# Binder swaps against an integrase DNA-binding domain

The target was a gammaproteobacterial protein containing an integrase DNA-binding domain, and the sequence used may represent just one domain. Its site combined a sheet bearing aromatic and basic side chains with an adjoining polar helix.

Target sequence: MPLTDTAIRNAKPADKARKQFDGGGLYLEVAPSGGKWWRLKYRYGGKEKRLSLGVYPDVPLKDARERRDEARKLLANDIDPSEHRQAQKAAKEDRVANSFEAGAKVTSLHENRSA

Starting 81-residue minibinder: ESLLQRFIKARQRSYRNSDGNKRILERAVRDILRLMRENGDPQQYIDFIQTILDEFSAGELSPIEFNVNVLDILEAAAAHE

In silico complex, binder last:
Amino acid sequence: MPLTDTAIRNAKPADKARKQFDGGGLYLEVAPSGGKWWRLKYRYGGKEKRLSLGVYPDVPLKDARERRDEARKLLANDIDPSEHRQAQKAAKEDRVANSFEAGAKVTSLHENRSA
Amino acid sequence: ESLLQRFIKARQRSYRNSDGNKRILERAVRDILRLMRENGDPQQYIDFIQTILDEFSAGELSPIEFNVNVLDILEAAAAHE
């Protein structure tokens, strides 16, 4: 059964993290403290993988489903959503580091390299 | 220094040290968790990051998965400051 807003609000924590699946690999994980977050369970390269899709309620059910669907489009094109996200974050970090490096050559520790 | 910056720096160090990459990342996230507890950050974010760390230590996550999942939670936590 797909999740409903009522089921999400009423999801109770337990001693261990709990998972409630919506479909297509999307699930709500309920931490022992009661915090709730969205994760995607998927397979790529013969291995099961997990990707955070955001924290409930900042990311509501509708937005979590949209993020799942976006990730599944990448999978349909043989693109690992986790690698895609890392490349995006690395490119952003590299632009910021290069801009900052113009004024800070004394920092010989090499924080300017992309991930 | 923000928790995001601290994690990004540790990640850069792990790329330079092939023998200790996993342990460098684990140590950095354990330090971040300690700081979050000391700062009184909301428990949900501490629990989410602890879950990711436990999965990584158990061999259930690749370093790429670990990196993007930790960053996503730290970014979410920072948005509430």
């Amino acid at each position: 059964m797909p999740l409903t807003d009522t089921a999400i609000r009423n999801a109770k924590p337990a001693d261990k993290a709990r998972k409630q699946f919506d479909g297509g690999g999307l699930y709500l994980e309920v931490a022992p403290s009661g915090g709730k977050w969205w994760r995607l369970k998927y397979r790529y390269g013969g291995k099961e993988k997990r990707l955070s899709l955001g924290v409930y309620p900042d990311v509501p059910l509708k937005d979590a489903r949209e993020r799942r669907d976006e990730a599944r489009k990448l999978l349909a094109n043989d693109i690992d959503p986790s690698e895609h996200r890392q490349a995006q974050k690395a490119a952003k970090e590299d632009r910021v580091a290069n801009s900052f490096e113009a004024g800070a050559k004394v920092t010989s520790l090499h924080e300017n390299r992309s991930a | 220094e923000s928790l995001l910056q601290r994690f990004i720096k540790a990640r850069q160090r792990s790329y330079r040290n092939s023998d200790g990459n996993k342990r460098i990342l684990e140590r950095a996230v354990r330090d971040i968790l300690r700081l979050m507890r000391e700062n009184g950050d909301p428990q949900q974010y501490i629990d989410f990051i602890q879950t990711i760390l436990d999965e990584f230590s158990a061999g259930e996550l690749s370093p790429i998965e670990f990196n993007v999942n930790v960053l996503d939670i730290l970014e979410a936590a920072a948005a509430h400051e």

All structures and binding effects described here were computed rather than measured. Each candidate was built from the incumbent, the best design so far, and compared with it. Swaps always refer to binder residues.

## I52N/E55D/E60D

This candidate was predicted to bind far more weakly. In binder helix 3, Ile52 had rested against target Trp37, whereas Asn52 hydrogen-bonded to target Arg39. Both shortened acids kept their salt bridges but stopped packing against target Arg50. Retaining charge apparently could not replace nonpolar contact.

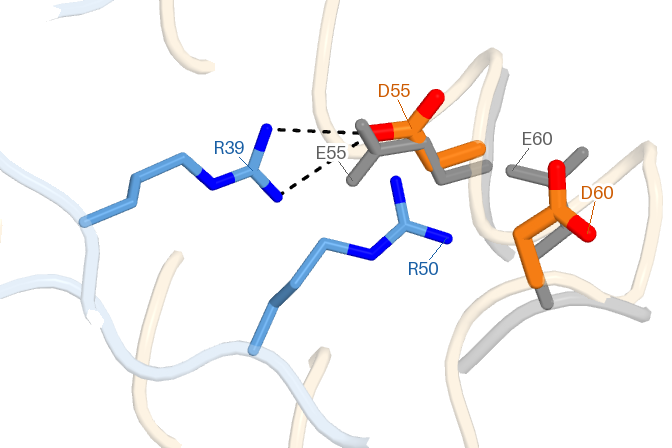
E55D and E60D beside target Arg39 and Arg50, with old side chains gray, new ones orange and target residues blue. Throughout, dashed lines are the polar contacts of just the one model drawn; the text goes by what most predictions agree on, which may be fewer bonds.

## Y15R/Q44A/N69V

These swaps were predicted to weaken binding. Asn69, in binder helix 4, had hydrogen-bonded to the backbone of target Arg50 and Ser52. Valine lacks a side-chain amide and merely leaned on Ser52, a plausible cost. Binder Arg15 found no stable partner, and Ala44 only grazed target Gly35.

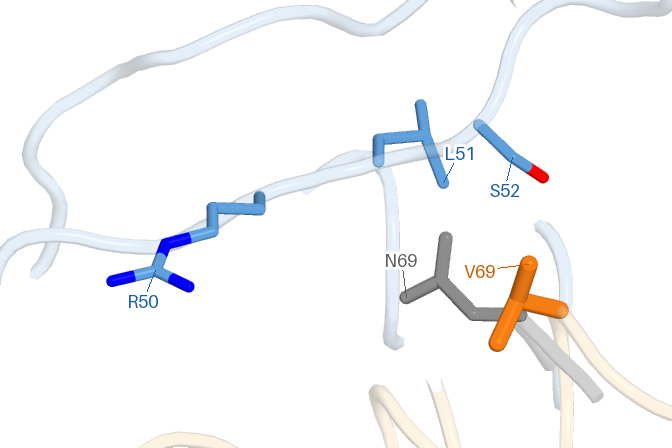
N69V near target Arg50, Leu51 and Ser52.

## E55D/E65L/A76R

Predicted binding became much weaker, and the binder could not be placed reliably. Leucine at binder position 65 removed a glutamate that had lain against target Lys49 and bonded to the Arg50 backbone. Glu55 was again shortened, and arginine added bulk near target Val55. Any of these could have contributed.

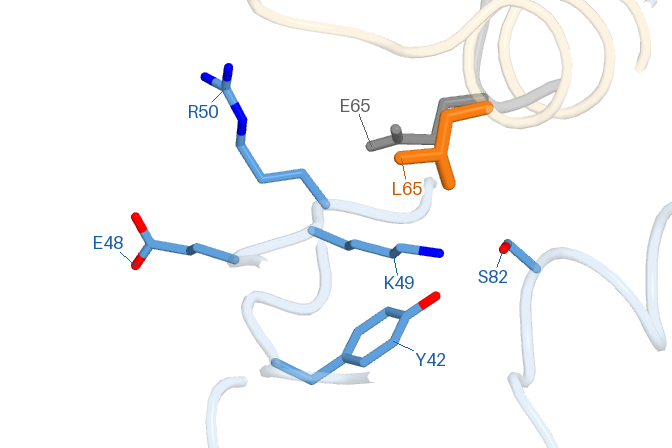
E65L near target Lys49 and Arg50.

## D47N/T51V/N69V

The candidate was predicted to bind much more weakly. In helix 3, binder Asn47 kept a hydrogen bond to target Ser33 but lost aspartate's bond to its backbone, while Val51 touched target Trp37 as threonine had. Binder Val69 again gave up the backbone bonds, suggesting that polar anchoring mattered.

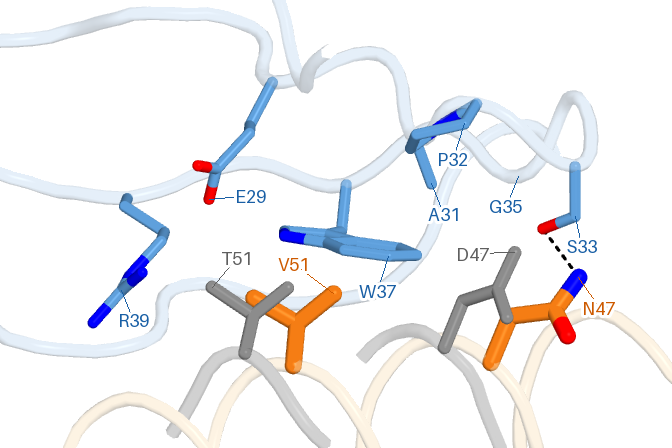
D47N and T51V near target Ala31, Ser33 and Trp37.

## R11E/I64V/A76S

Predicted binding was essentially unchanged, so the incumbent stayed. Charge reversal at position 11, in binder helix 1, exchanged a salt bridge with target Glu93 for one with Lys89, which lost its bridges to binder Asp72 and Glu75. Binder Val64 preserved isoleucine's contacts with the target helix, and Ser76 settled against target Val55. Gains and losses may have cancelled.

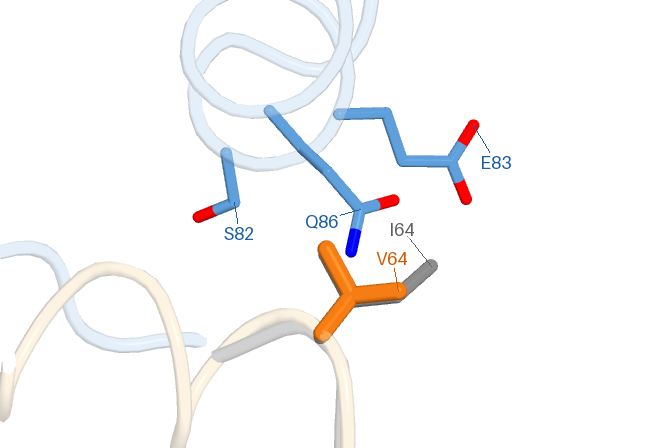
I64V beside target Ser82, Glu83 and Gln86.

## Q12S/D47R/F48D

This combination was predicted to weaken binding greatly and yielded no dependable complex. Binder Phe48 had covered target Ala31, Gly35, Lys36, Trp37 and Val55, so putting a small acid on that largely nonpolar patch was the likeliest cause. Binder Arg47 also replaced a hydrogen-bonding partner of target Ser33, while position 12 had made no lasting contact.

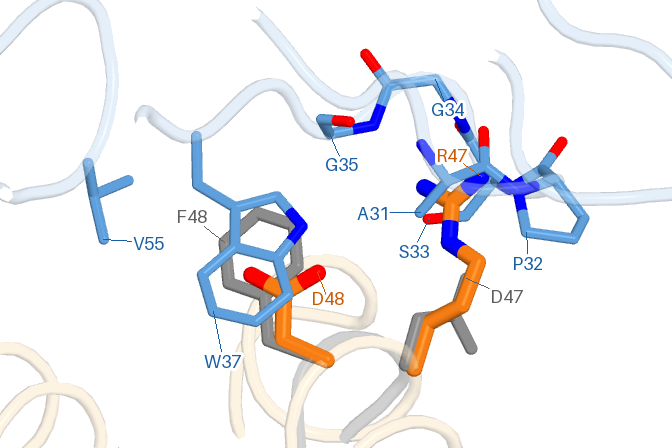
F48D and D47R, laid onto the earlier design's pose, near target Ala31, Ser33, Trp37 and Val55.

## I64F/E65I/L71D

Weaker binding was predicted for these helix 4 swaps. Binder Phe64 touched the same residues as isoleucine, but Ile65 lost the bond to the target's Arg50 backbone. Binder Asp71 scarcely reached target Lys89, against which leucine had packed. Either loss could explain the decline.

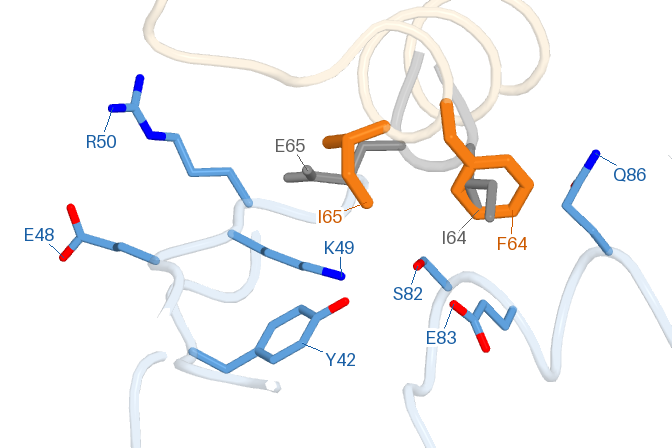
I64F and E65I near target Lys49, Arg50, Ser82 and Gln86.

## Q44V/V68E/I73A

This candidate was predicted to bind far less tightly. Binder Val68 had nestled against target Arg85 and Gln86, and glutamate retained only Gln86. Binder Ala73 still met target Trp37, though with a smaller side chain. Binder Val44 added contact with target Val55, but Phe48 slipped off target Ala31 and Gly35, suggesting a disturbed fit.

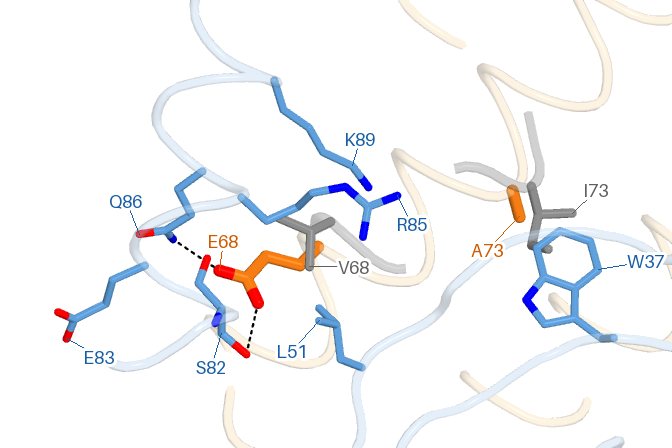
V68E and I73A near target Trp37, Arg85 and Gln86.

## F7L/K9R/I64T

These swaps were predicted to strengthen binding, and the candidate became the incumbent. Binder Thr64 kept isoleucine's packing against target Ser82, Glu83 and Gln86, and its hydroxyl allowed a new hydrogen bond to Glu83. That suited a polar surface and may explain the gain, although the helix 1 swaps, which made no persistent target contact, could have acted indirectly.

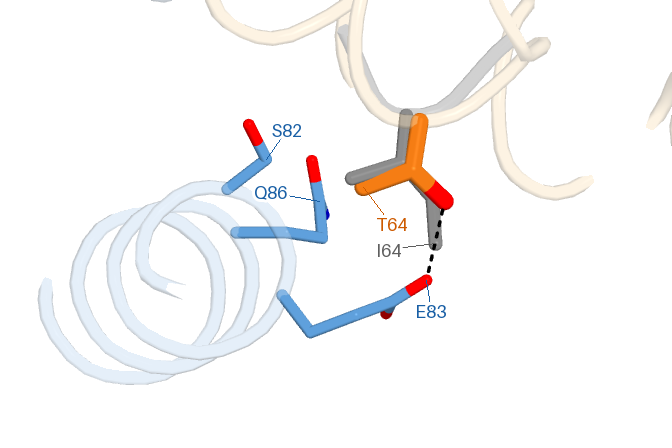
I64T beside target Ser82, Glu83 and Gln86.

## T51S/E65R/I73Q

Much weaker binding was predicted, with no trustworthy placement. Binder Thr51 and Ile73 had both packed against target Trp37, and their replacements were more polar. Binder Arg65 would also have brought positive charge toward target Lys49 and Arg50, where repulsion was plausible.

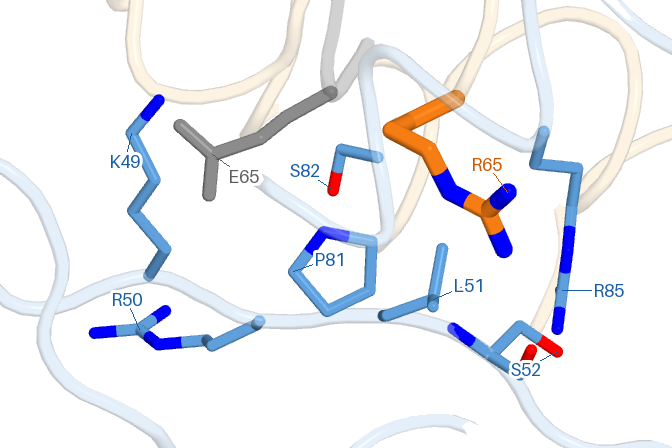
E65R, laid onto the earlier design's pose, near target Lys49 and Arg50.

## Q12K/E55W/I73V

Predicted binding weakened sharply, and the model left the binder's position uncertain. Tryptophan removed the charge with which binder Glu55 had bridged target Arg39 and Arg50, probably a substantial loss. Valine also trimmed the binder side chain facing target Trp37, and Lys12 replaced a glutamine that only brushed the target helix.

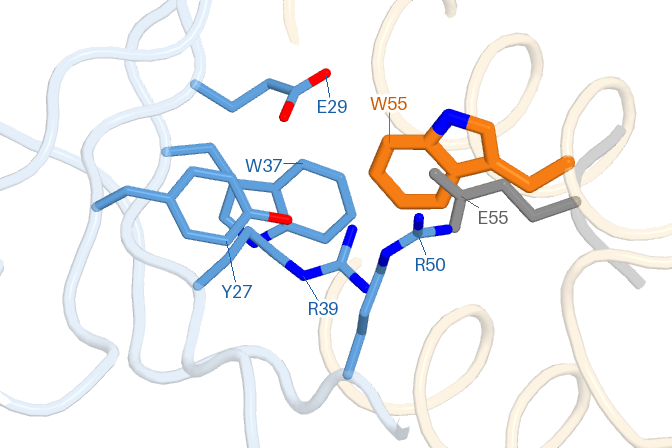
E55W near target Trp37, Arg39 and Arg50.

## R9K/Q12S/Y15F

This helix 1 candidate was predicted to bind more tightly and replaced the incumbent. Binder Ser12 hydrogen-bonded to target Glu93, which glutamine had merely skimmed, and binder Arg11 regained its salt bridge there. Binder Phe15 kept tyrosine's contact with target Gln86, while Lys9 restored the original residue away from the interface. Better pairing with Glu93 was a plausible cause.

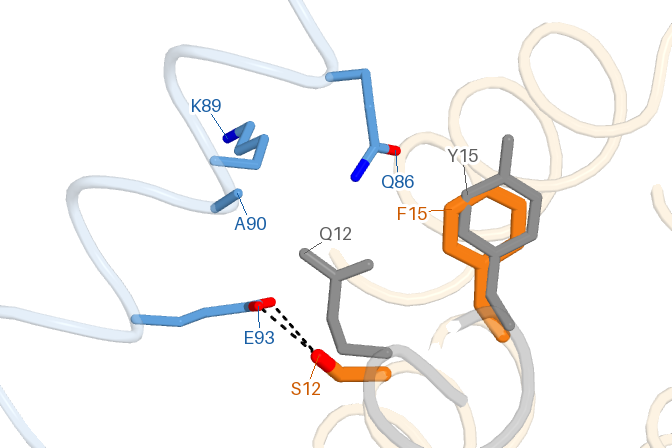
Q12S and Y15F near target Gln86, Lys89 and Glu93.

## R13M/D47Q/D72T

Binding was predicted to stay about the same, and the swaps were not kept. Binder Gln47 bonded to both the side chain and backbone of target Ser33. In helix 4, Thr72 traded aspartate's hydrogen bonds with target Ser52 and Gly54 for one with Arg85. Both positions seemed to tolerate other polar groups, and binder Met13 stayed clear of the target.

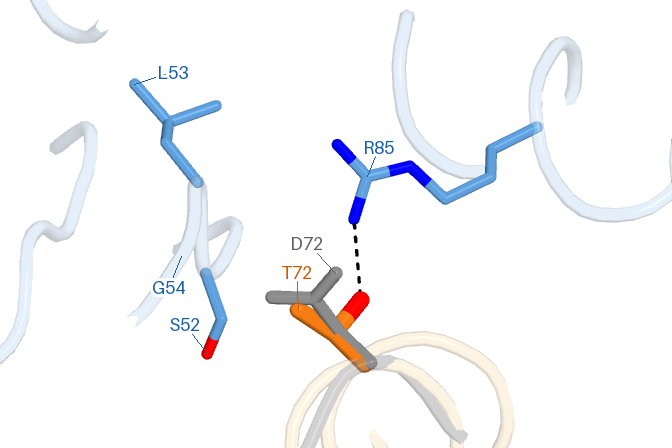
D72T near target Ser52, Gly54 and Arg85.

## R6M/L7M/E60D

The swaps were predicted to weaken binding. In the binder loop before helix 4, Asp60 retained the salt bridge to target Arg50 but lost the longer glutamate's packing, as it had before. Neither methionine engaged the target, though effects on the binder's fold could not be excluded.

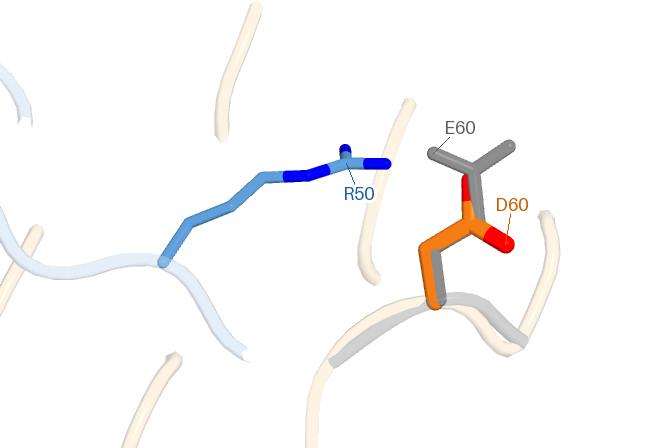
E60D beside target Arg50.

## R6D/L35Y/E55R

This candidate was predicted to bind far more weakly, and no convincing complex emerged. Binder Arg55 would have faced target Arg39 and Arg50, presumably turning attraction into repulsion. Binder positions 6 and 35, in helices 1 and 2, had lain outside the interface.

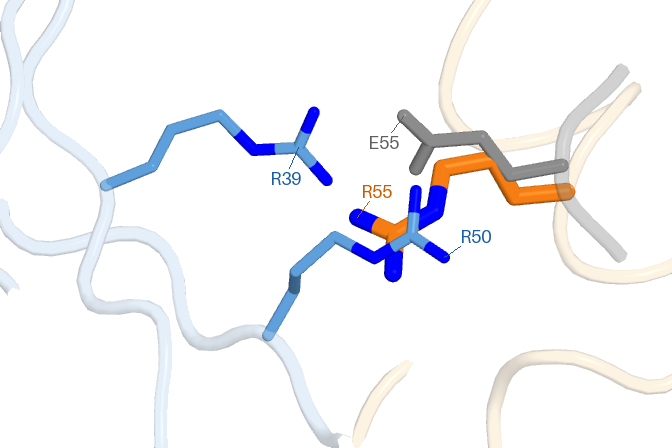
E55R, laid onto the earlier design's pose, near target Arg39 and Arg50.

## R13W/V68D/H80S

A large weakening of binding was predicted. Binder Asp68 formed salt bridges with target Arg85 and Lys89 but gave up valine's packing on Ser82 and Arg85. As with glutamate, an acid seemed a poor substitute there. Binder Ser80 also lost histidine's hydrogen bond to target Asp58, and Trp13 hardly reached the target.

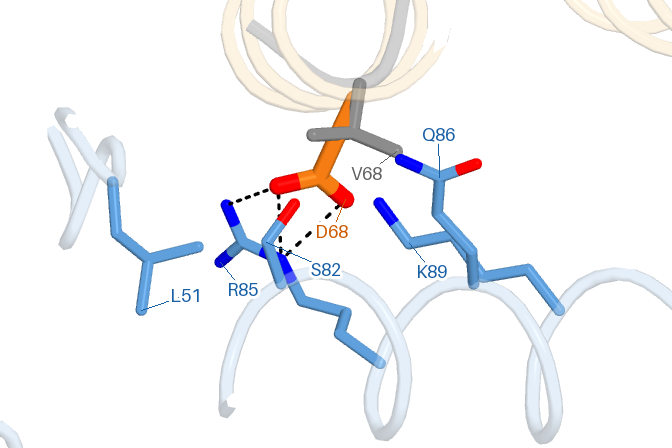
V68D near target Ser82, Arg85, Gln86 and Lys89.

## The resulting design

The best design overall came from R9K/Q12S/Y15F and differed from the start by F7L/Q12S/Y15F/I64T. It was predicted to bind far more tightly than the starting binder, with a confidently modelled interface.

Final sequence: ESLLQRLIKARSRSFRNSDGNKRILERAVRDILRLMRENGDPQQYIDFIQTILDEFSAGELSPTEFNVNVLDILEAAAAHE

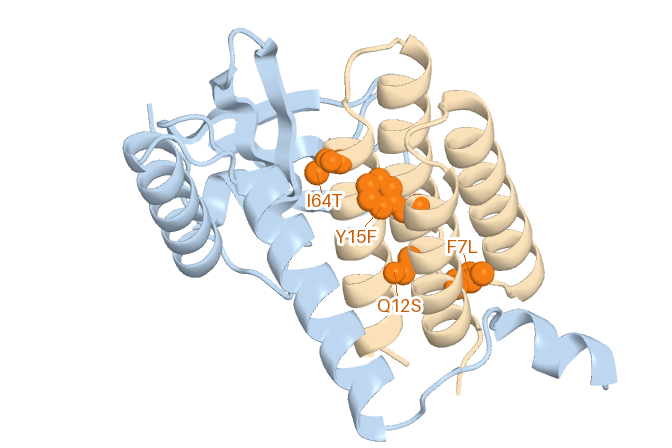
The whole final complex, with the target pale blue, the binder pale orange and side chains that differ from the start as orange spheres.

## What the target wanted

Because swaps came in groups, preferences at single positions remained inferences. On the sheet, the predictions favored surrounding target Trp37 with binder Phe48, Thr51, Ile52 and Ile73. They favored full-length glutamates at binder positions 55, 60 and 65, facing the basic patch of target Arg39, Lys49 and Arg50, and binder Asn69 for bonding to the strand backbone.

Along the target helix, the predictions favored a compact nonpolar Val68 on the binder and small hydroxyl side chains, Thr64 and Ser12, paired with target Glu83 and Glu93. Binder positions 47 and 72 accepted some polar alternatives. The predictions argued against shrinking the side chains around Trp37 or making them more polar, shortening or replacing the glutamates, removing the amide at binder position 69, and placing an acid at 68.